# Fitting a minibinder to an invasion associated locus B family protein

The site posed a problem of mixed chemistry: a helical binder had to cover strands bearing aromatic rings, methionine and small hydroxyl groups while accommodating nearby arginines. The target was an invasion associated locus B family protein from Rhodospirillales, and the binder had 82 residues in three helices. All structures and binding effects here were inferred by computation, not observed.

Target sequence: MAMSCPMKHLILALVLLAPASALADRAPTSLGTFGDWTAATYGSGAAKACYAFTTAQTSTPSLAKRGAVMLTVTQRKADRDEVTLAAGFDYPAKPVVTLTVGATAIDFYTSGQTAFTTSGAQAVAAFRTGDKAVAKTVGPSGYVLDTFSLSGFSGAYGAITKACP

Starting binder: QEELTEKEKRRKAFRKLYQQPGSIDIIRWLINYLSMRRRALKKKKKKKGVSEEEIEEIEEEMEEIDEDMEELEEALEELEAQ

Predicted starting complex, target first:
């Protein structure tokens, strides 16, 4: 009786490859412009982000030395539909920040110059059917209104979702 | 030309962005995003219960952010001077 197990089966050699392209993967790449929205990528591996953004069309009142005012949706493997506002200034203490699309109102919380929401999926759903998003920031000396076009959002959203599945 | 350092490869890859439409807006977005993320990582590093391994990972990411922000800031200066 022969228990012949071919001891000469080829050992699968694990070849460790470190391709040069993996080291350059953090570099940003444009996914294109979709109406008033721009889509792009940045980063690699678990840190890869695909984002769609637009800058405010109008802001009231006009503020001196204000940085870029942006509405962004970001897709990462671990975090979907992250919606952020860049205010172009440091948020005051305990601000009230609300983004409105038609009848939908989304509350944001702040850190530094950025506002975040836990309701990203609701916001994205509203962006797909709306014409404009209006951010209202209420602080101690009044409020600021920033108006964003949603023209092209669905195209940009499709691009970032495809690039970061 | 026989070999590029990792820094030179990264710089070359980032510079391809200069040639794409809308590059200024993408660069501005990235500078803002990386600034925000660096601030969040700095706060996370100071939280109670963060392991030494987590601190090292955070410090590595902060260093990558600093390198990438340097490239983006140089690119923005070049594009805005035109």
């Amino acid at each position: 009786m022969a228990m012949s197990c071919p001891m000469k089966h080829l050992i699968l050699a694990l070849v460790l490859l470190a391709p040069a392209s993996a080291l350059a993967d953090r570099a940003p790449t444009s996914l294109g412009t979709f109406g008033d929205w721009t889509a792009a990528t940045y980063g690699s591996g678990a840190a890869k982000a695909c984002y769609a953004f637009t800058t405010a069309q109008t802001s009231t009142p006009s503020l001196a030395k204000r940085g870029a005012v942006m509405l962004t949706v970001t897709q990462r493997k671990a975090d979907r539909d992250e919606v952020t506002l860049a205010a172009g200034f440091d948020y005051p203490a305990k601000p009230v920040v609300t983004l409105t699309v038609g009848a939908t109102a989304i509350d944001f919380y702040t850190s530094g110059q950025t506002a975040f929401t836990t309701s990203g999926a609701q916001a994205v759903a509203a962006f797909r059917t709306g014409d404009k998003a209006v951010a209202k920031t209420v602080g101690p000396s009044g409020y600021v209104l920033d108006t964003f076009s949603l023209s092209g959002f669905s195209g940009a959203y499709g691009a970032i979702t495809k690039a970061c599945p | 030309q026989e070999e590029l350092t990792e820094k030179e490869k990264r710089r070359k890859a980032f510079r391809k962005l200069y040639q794409q439409p809308g590059s200024i807006d993408i660069i501005r977005w990235l500078i803002n995003y990386l600034s925000m993320r660096r601030r969040a990582l700095k706060k996370k590093k100071k939280k109670k219960g963060v392991s030494e391994e987590e601190i090292e990972e955070i410090e590595e990411e902060m260093e990558e952010i600093d390198e990438d922000m340097e490239e983006l800031e140089e690119a923005l200066e070049e594009l805005e001077a035109q």

Each variant was built on the reference, the best design up to that point, and compared with it. Replacements always refer to binder residues.

## Variant 1

Glycine went in place of Glu6, asparagine in place of Gln20 and lysine in place of Glu64. Glu6 had grazed the target's Leu23, Gln20 had hydrogen-bonded to its Ser30 backbone, and Glu64 had formed a salt bridge with its Arg26.

Together these were predicted to be a strongly affinity-reducing change. No reliable pose emerged. Putting a positive charge beside the target's arginine may have contributed.

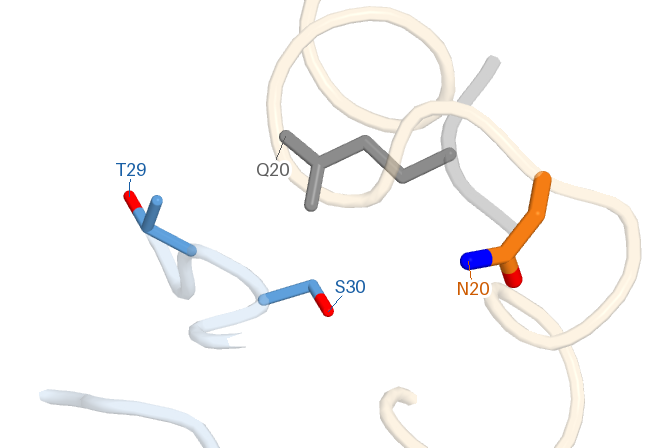
Asparagine in place of Gln20, overlaid on the earlier pose near target Thr29 and Ser30, with the old side chain gray, the new one orange and target residues blue. Throughout, dashed lines are the polar contacts of just the one model drawn; the text goes by what most predictions agree on, which may be fewer bonds.

## Variant 2

Glutamate went in place of Gln20, the loop residue hydrogen-bonded to the target's Ser30.

Introducing it raised the predicted affinity, and this became the reference. Glu20 still lay against that serine but lost the hydrogen bond, so the contacts did not explain the gain.

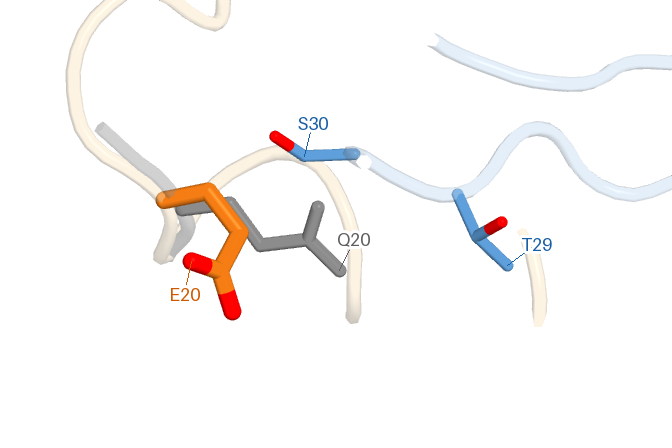
Glutamate in place of Gln20, near target Thr29 and Ser30.

## Variant 3

Lysine went in place of Gln19, asparagine in place of Gly22 and phenylalanine in place of Trp29. Only Trp29, in helix 2, had made steady contact, covering the target's Tyr51, Phe53, Met70 and Thr72 and hydrogen-bonding to that threonine.

Predicted affinity improved, and all three were carried forward. Phe29 covered the same patch without the hydrogen bond, while Lys19 made no steady contact. Asn22 hydrogen-bonded to the target's Ser30 and Thr33 and rested on its Thr38. An amide suits such hydroxyl-rich surroundings, though its contribution was not isolated.

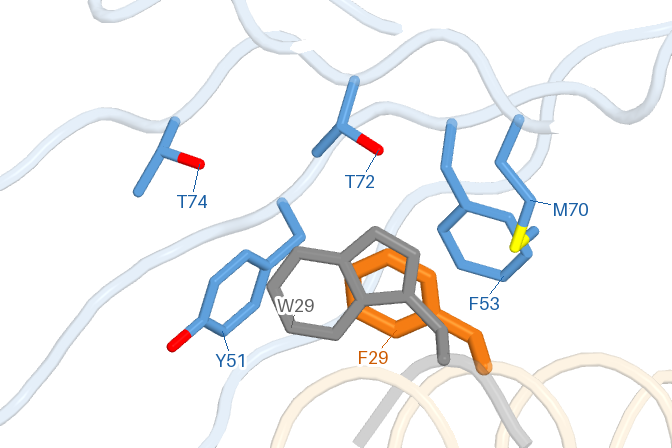
Phenylalanine in place of Trp29, with target Tyr51, Phe53, Met70 and Thr72.

## Variant 4

Serine went in place of Ala13, tyrosine in place of Phe14 and phenylalanine in place of Asn22. In helix 1, Ala13 had brushed the target's Ala27, and Phe14 had covered its Ala27 and Pro28. Asn22 had bonded to its Ser30 and Thr33.

Modelling placed this variant far below the reference, without a credible pose. A phenyl ring could not supply the asparagine's hydrogen bonds, one possible cause.

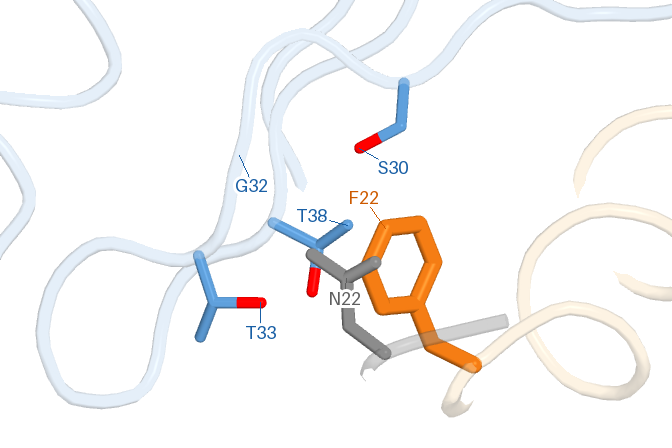
Phenylalanine in place of Asn22, near target Ser30, Thr33 and Thr38.

## Variant 5

Valine went in place of Ala13, histidine in place of Phe14 and aspartate in place of Glu20. The old residues had lain along the target's Ala27, Pro28 and Ser30.

The change was computed to be strongly affinity-reducing. The binder shifted, turning Val13 and His14 toward the target's Leu23. Asp20 gained a hydrogen bond to its Ser30, which apparently could not offset the loss of nonpolar packing on the proline.

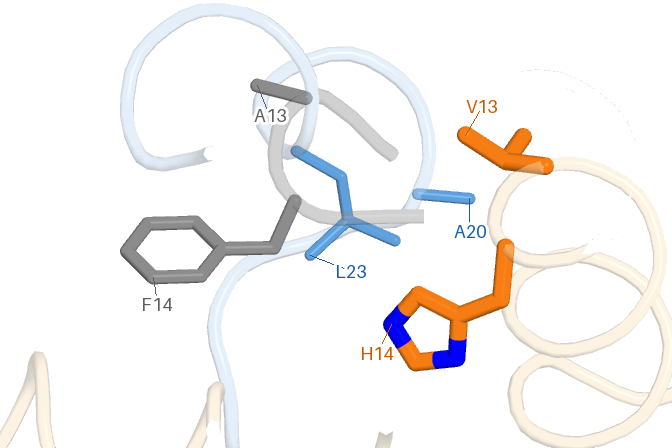
Histidine in place of Phe14 and valine in place of Ala13, with the old binder overlaid on the new pose near target Ala20 and Leu23.

## Variant 6

Valine went in place of Leu17, lysine in place of Ile24 and methionine in place of Phe29. Leu17 had touched the target's Pro28 and Thr29, Phe29 had covered the patch around its Phe53, and Ile24 had lacked a steady partner.

Introducing these lowered the predicted affinity. In a shifted pose, Val17 lost the target's Thr29, Met29 lost its Thr72, and Lys24 remained unengaged. The shorter valine and flexible methionine probably covered the surface less well.

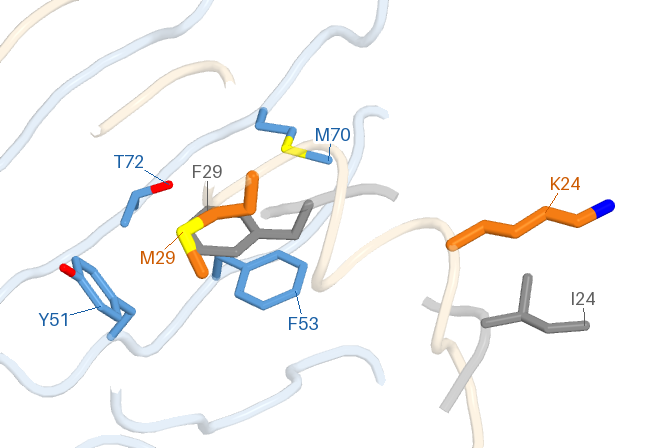
Methionine in place of Phe29 and lysine in place of Ile24, with target Tyr51, Phe53, Met70 and Thr72.

## Variant 7

Valine went in place of Phe14, tyrosine in place of Phe29 and alanine in place of Glu60. The phenylalanines had covered the target's Ala27–Pro28 stretch and Phe53 patch, respectively. Glu60 had made no steady contact.

Predicted affinity declined sharply. Val14 kept only the target's Pro28, and Tyr29 bonded to its Thr74 but left its Phe53. The binder shifted and Asn22 lost its original hydrogen bonds, suggesting that the new bond came at the expense of fit.

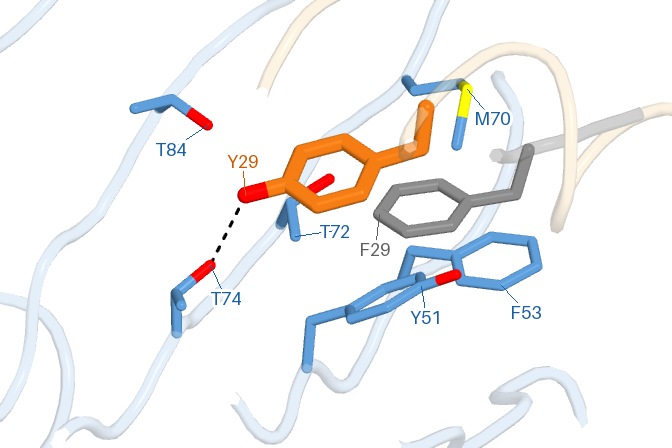
Tyrosine in place of Phe29, with target Tyr51, Phe53, Met70, Thr72 and Thr74.

## Variant 8

Valine went in place of Glu6, histidine in place of Glu20 and tyrosine in place of Phe29. The old residues had met the target's Leu23, Ser30 and Phe53 patch, respectively.

The prediction fell far below the reference. Val6 and His20 kept their partners, but the pose shifted and Tyr29 again traded the target's Phe53 for Thr74. The repetition implicated the added hydroxyl, although tyrosine was never tested alone here.

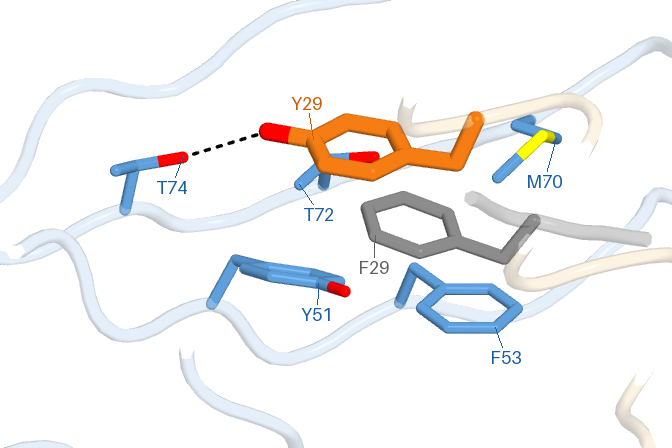
Tyrosine in place of Phe29, near target Phe53 and Thr74.

## Variant 9

Lysine went in place of Ser35, glutamine in place of Met36 and leucine in place of Ile55. Only Met36 had steadily touched the target, at Gln113.

This was predicted to be an affinity-enhancing change, and it became the reference. Gln36 kept that contact and added a hydrogen bond, plausibly because amides pair well. Lys35 and Leu55 had no steady partners, but indirect contributions remained possible.

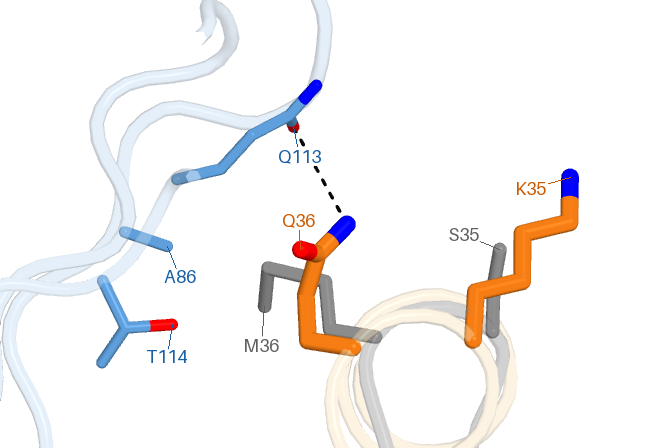
Glutamine in place of Met36 and lysine in place of Ser35, near target Ala86, Gln113 and Thr114.

## Variant 10

Glutamate went in place of Ala13, asparagine in place of Asp25 and phenylalanine in place of Ile26. Ala13 and Asp25 had made only glancing contacts, whereas Ile26 had nestled among the target's Ser30, Thr38, Ala40 and Phe53.

Introducing these greatly lowered the predicted affinity. The binder docked differently, with Glu13 disengaged, Asn25 on the target's Ala68 and Phe26 reaching its Pro28 and Tyr51. The ring may have been too bulky for the isoleucine's niche.

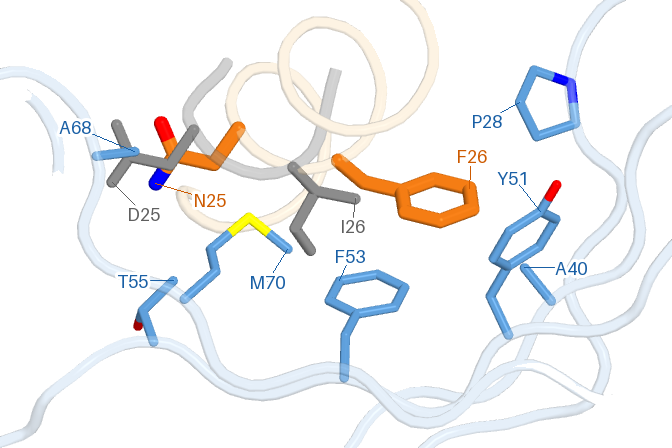
Phenylalanine in place of Ile26 and asparagine in place of Asp25, with the old binder overlaid on the new pose near target Pro28, Ala40, Tyr51, Phe53 and Ala68.

## Variant 11

Arginine went in place of Lys9, and tyrosine in place of both Leu30 and Leu34. Lys9 had skimmed the target's Ala20. Both leucines had leaned on its Tyr42, with Leu30 also touching its Pro28.

Expected affinity declined steeply, and no dependable pose was found. Two large rings on the same helix face may have crowded the interface.

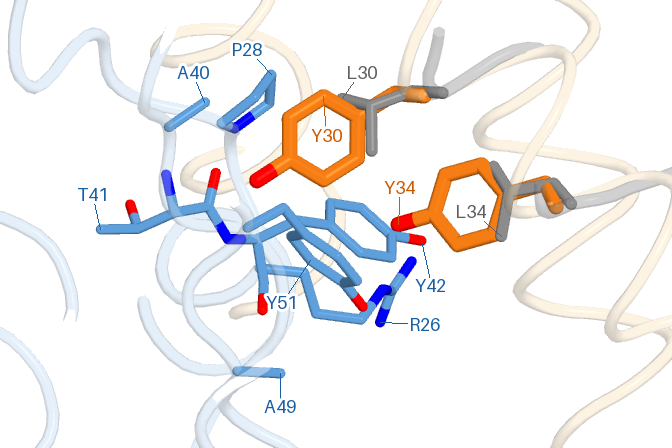
Tyrosine in place of Leu30 and Leu34, overlaid on the earlier pose near target Pro28, Tyr42 and Tyr51.

## Variant 12

Tyrosine went in place of Phe14, which had covered the target's Ala27 and Pro28.

Modelling placed it below the reference. Tyr14 kept both contacts, but Leu17 lost the target's Thr29, Leu34 lost its Tyr42, and Arg37 approached its like-charged Arg76. The hydroxyl seemed to disturb packing elsewhere, despite some new contacts.

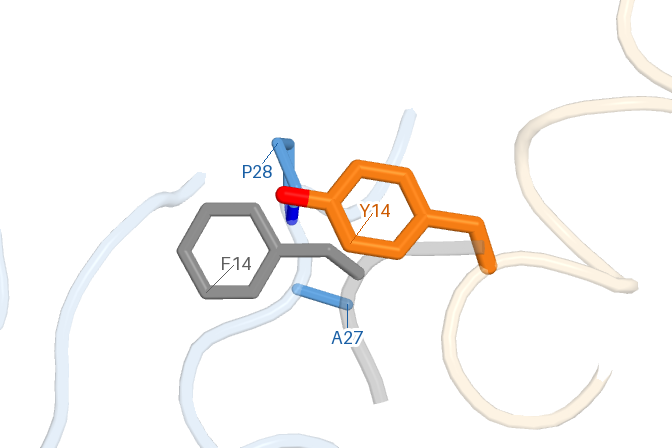
Tyrosine in place of Phe14, with the old binder overlaid on the new pose at target Ala27 and Pro28.

## Variant 13

Tryptophan went in place of both Ala13 and Phe29, and glutamate in place of Tyr33. Ala13 had grazed the target's Ala24 and Ala27, Phe29 had covered its Phe53 patch, and Tyr33 had lain on its Tyr51 while bonding to its Arg76.

The predicted change was strongly affinity-reducing, leaving no trustworthy pose. Earlier designs had accommodated Trp29, so bulk at position 13 or the missing ring at 33 seemed likelier causes.

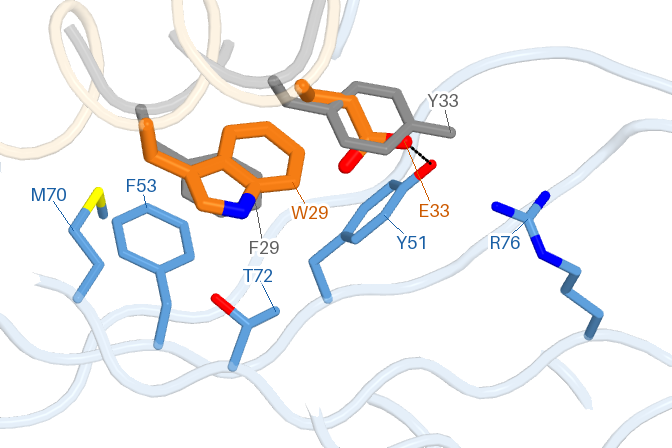
Tryptophan in place of Phe29 and glutamate in place of Tyr33, near target Tyr51, Phe53 and Arg76.

## Variant 14

Isoleucine went in place of Leu17, leucine in place of Tyr33 and asparagine in place of Leu72. Leu17 had touched the target's Pro28 and Thr29, Tyr33 its Tyr51 and Arg76, and Leu72 its Pro28, lightly.

Introducing these markedly lowered the computed affinity. Ile17 lost the target's Thr29, as valine had, and Asn72 disengaged. Leu33 rested on the target's Tyr42 and Tyr51 but could not hydrogen-bond to its Arg76, a plausible part of the cost.

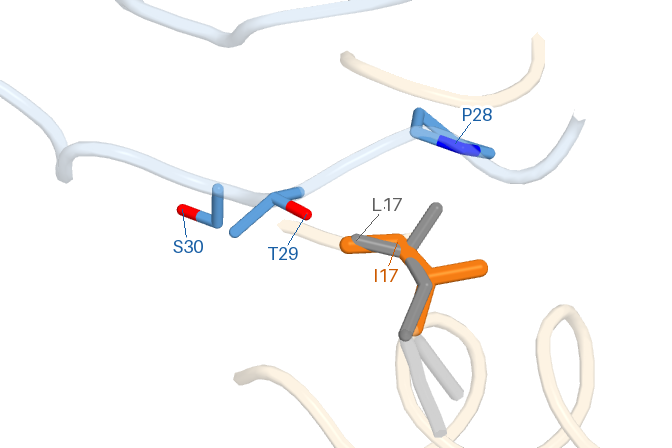
Isoleucine in place of Leu17, near target Pro28, Thr29 and Ser30.

## Variant 15

Arginine went in place of Glu3, phenylalanine in place of Leu17 and glutamine in place of Glu20. Glu3 had lacked steady contact, while the others had lined the target from Pro28 to Ser30.

Predicted affinity declined. Arg3 stayed unengaged and Phe17 kept the leucine's partners, but Gln20 only brushed the target's Ser30, and Asn22 lost its bond to that serine. This agreed with the earlier preference for glutamate.

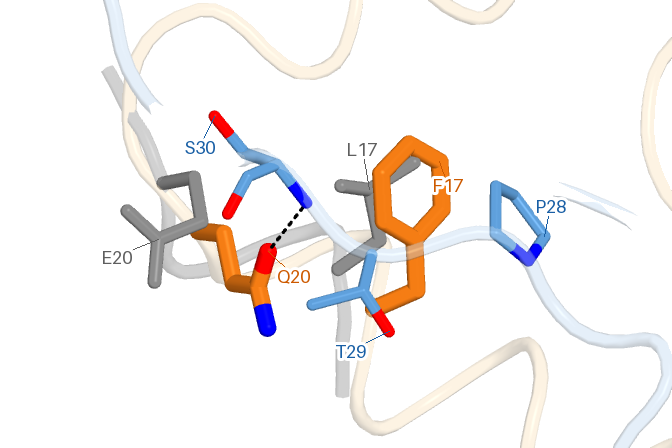
Phenylalanine in place of Leu17 and glutamine in place of Glu20, with target Pro28, Thr29 and Ser30.

## Variant 16

Phenylalanine went in place of Ala13, leucine in place of Asn22 and methionine in place of Gln36. Ala13 had grazed the target's Ala24 and Ala27. Asn22 had bonded to its Ser30 and Thr33, and Gln36 to its Gln113.

The prediction landed far below the reference, with no convincing pose. Losing both amides' hydrogen bonds, or enlarging position 13, could have been responsible.

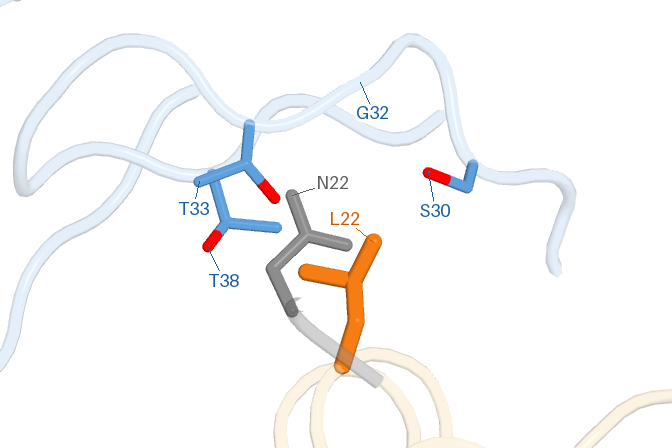
Leucine in place of Asn22, near target Ser30, Thr33 and Thr38.

## Variant 17

Phenylalanine went in place of Leu72, a helix 3 residue lightly touching the target's Pro28.

The change was predicted to be roughly affinity-neutral and was not kept. Phe72 settled against the target's Pro28 and Tyr42, but Glu67 lost its salt bridge to the target's Arg26 and Gln36 lost its hydrogen bond. Gains and losses apparently cancelled.

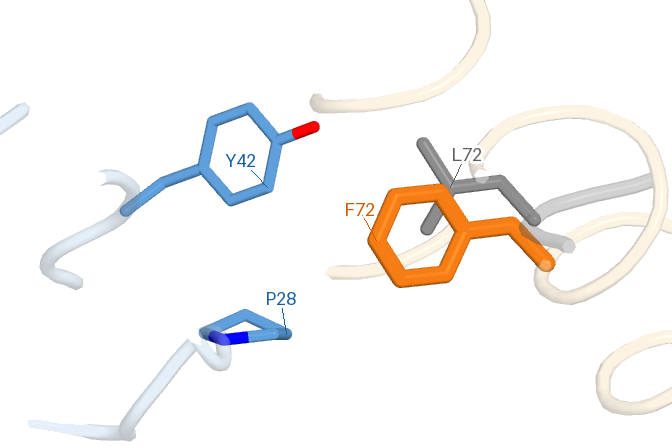
Phenylalanine in place of Leu72, with target Pro28 and Tyr42.

## The final design

Variant 9 was best overall, with a confidently modelled interface and far better predicted binding than the start. It carried the replacements Lys19, Glu20, Asn22, Phe29, Lys35, Gln36 and Leu55.

Final binder: QEELTEKEKRRKAFRKLYKEPNSIDIIRFLINYLKQRRRALKKKKKKKGVSEEELEEIEEEMEEIDEDMEELEEALEELEAQ

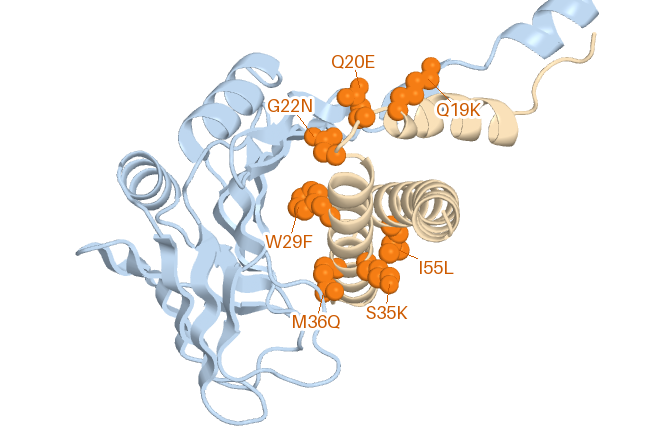
The final complex, with the target pale blue, the binder pale orange and side chains that differ from the start as orange spheres.

## What this target wants

The predictions favored a closely fitted nonpolar core. Phe14 and Leu17 lay over the target's Pro28, Ile26 by its Ala40 and Phe53, Phe29 across its Tyr51, Phe53, Met70 and Thr72, and Leu30 and Leu34 against its Tyr42.

Around that core they favored polar partners: Glu20 and Asn22 by the target's Ser30, Tyr33 at its Arg76 and Gln36 at its Gln113. Glu64, Glu67 and Asp68 paired with the target's Arg26, and Arg39 with its Asp90.

They disfavored tyrosine at binder position 14. On weaker evidence from combined replacements, they also disfavored tyrosine at 29, larger residues at 13, 26, 30 and 34, beta-branching at 17, nonpolar residues at 22, loss of Tyr33 and positive charge at 64. An added contact was no guarantee of better predicted binding when it displaced existing ones.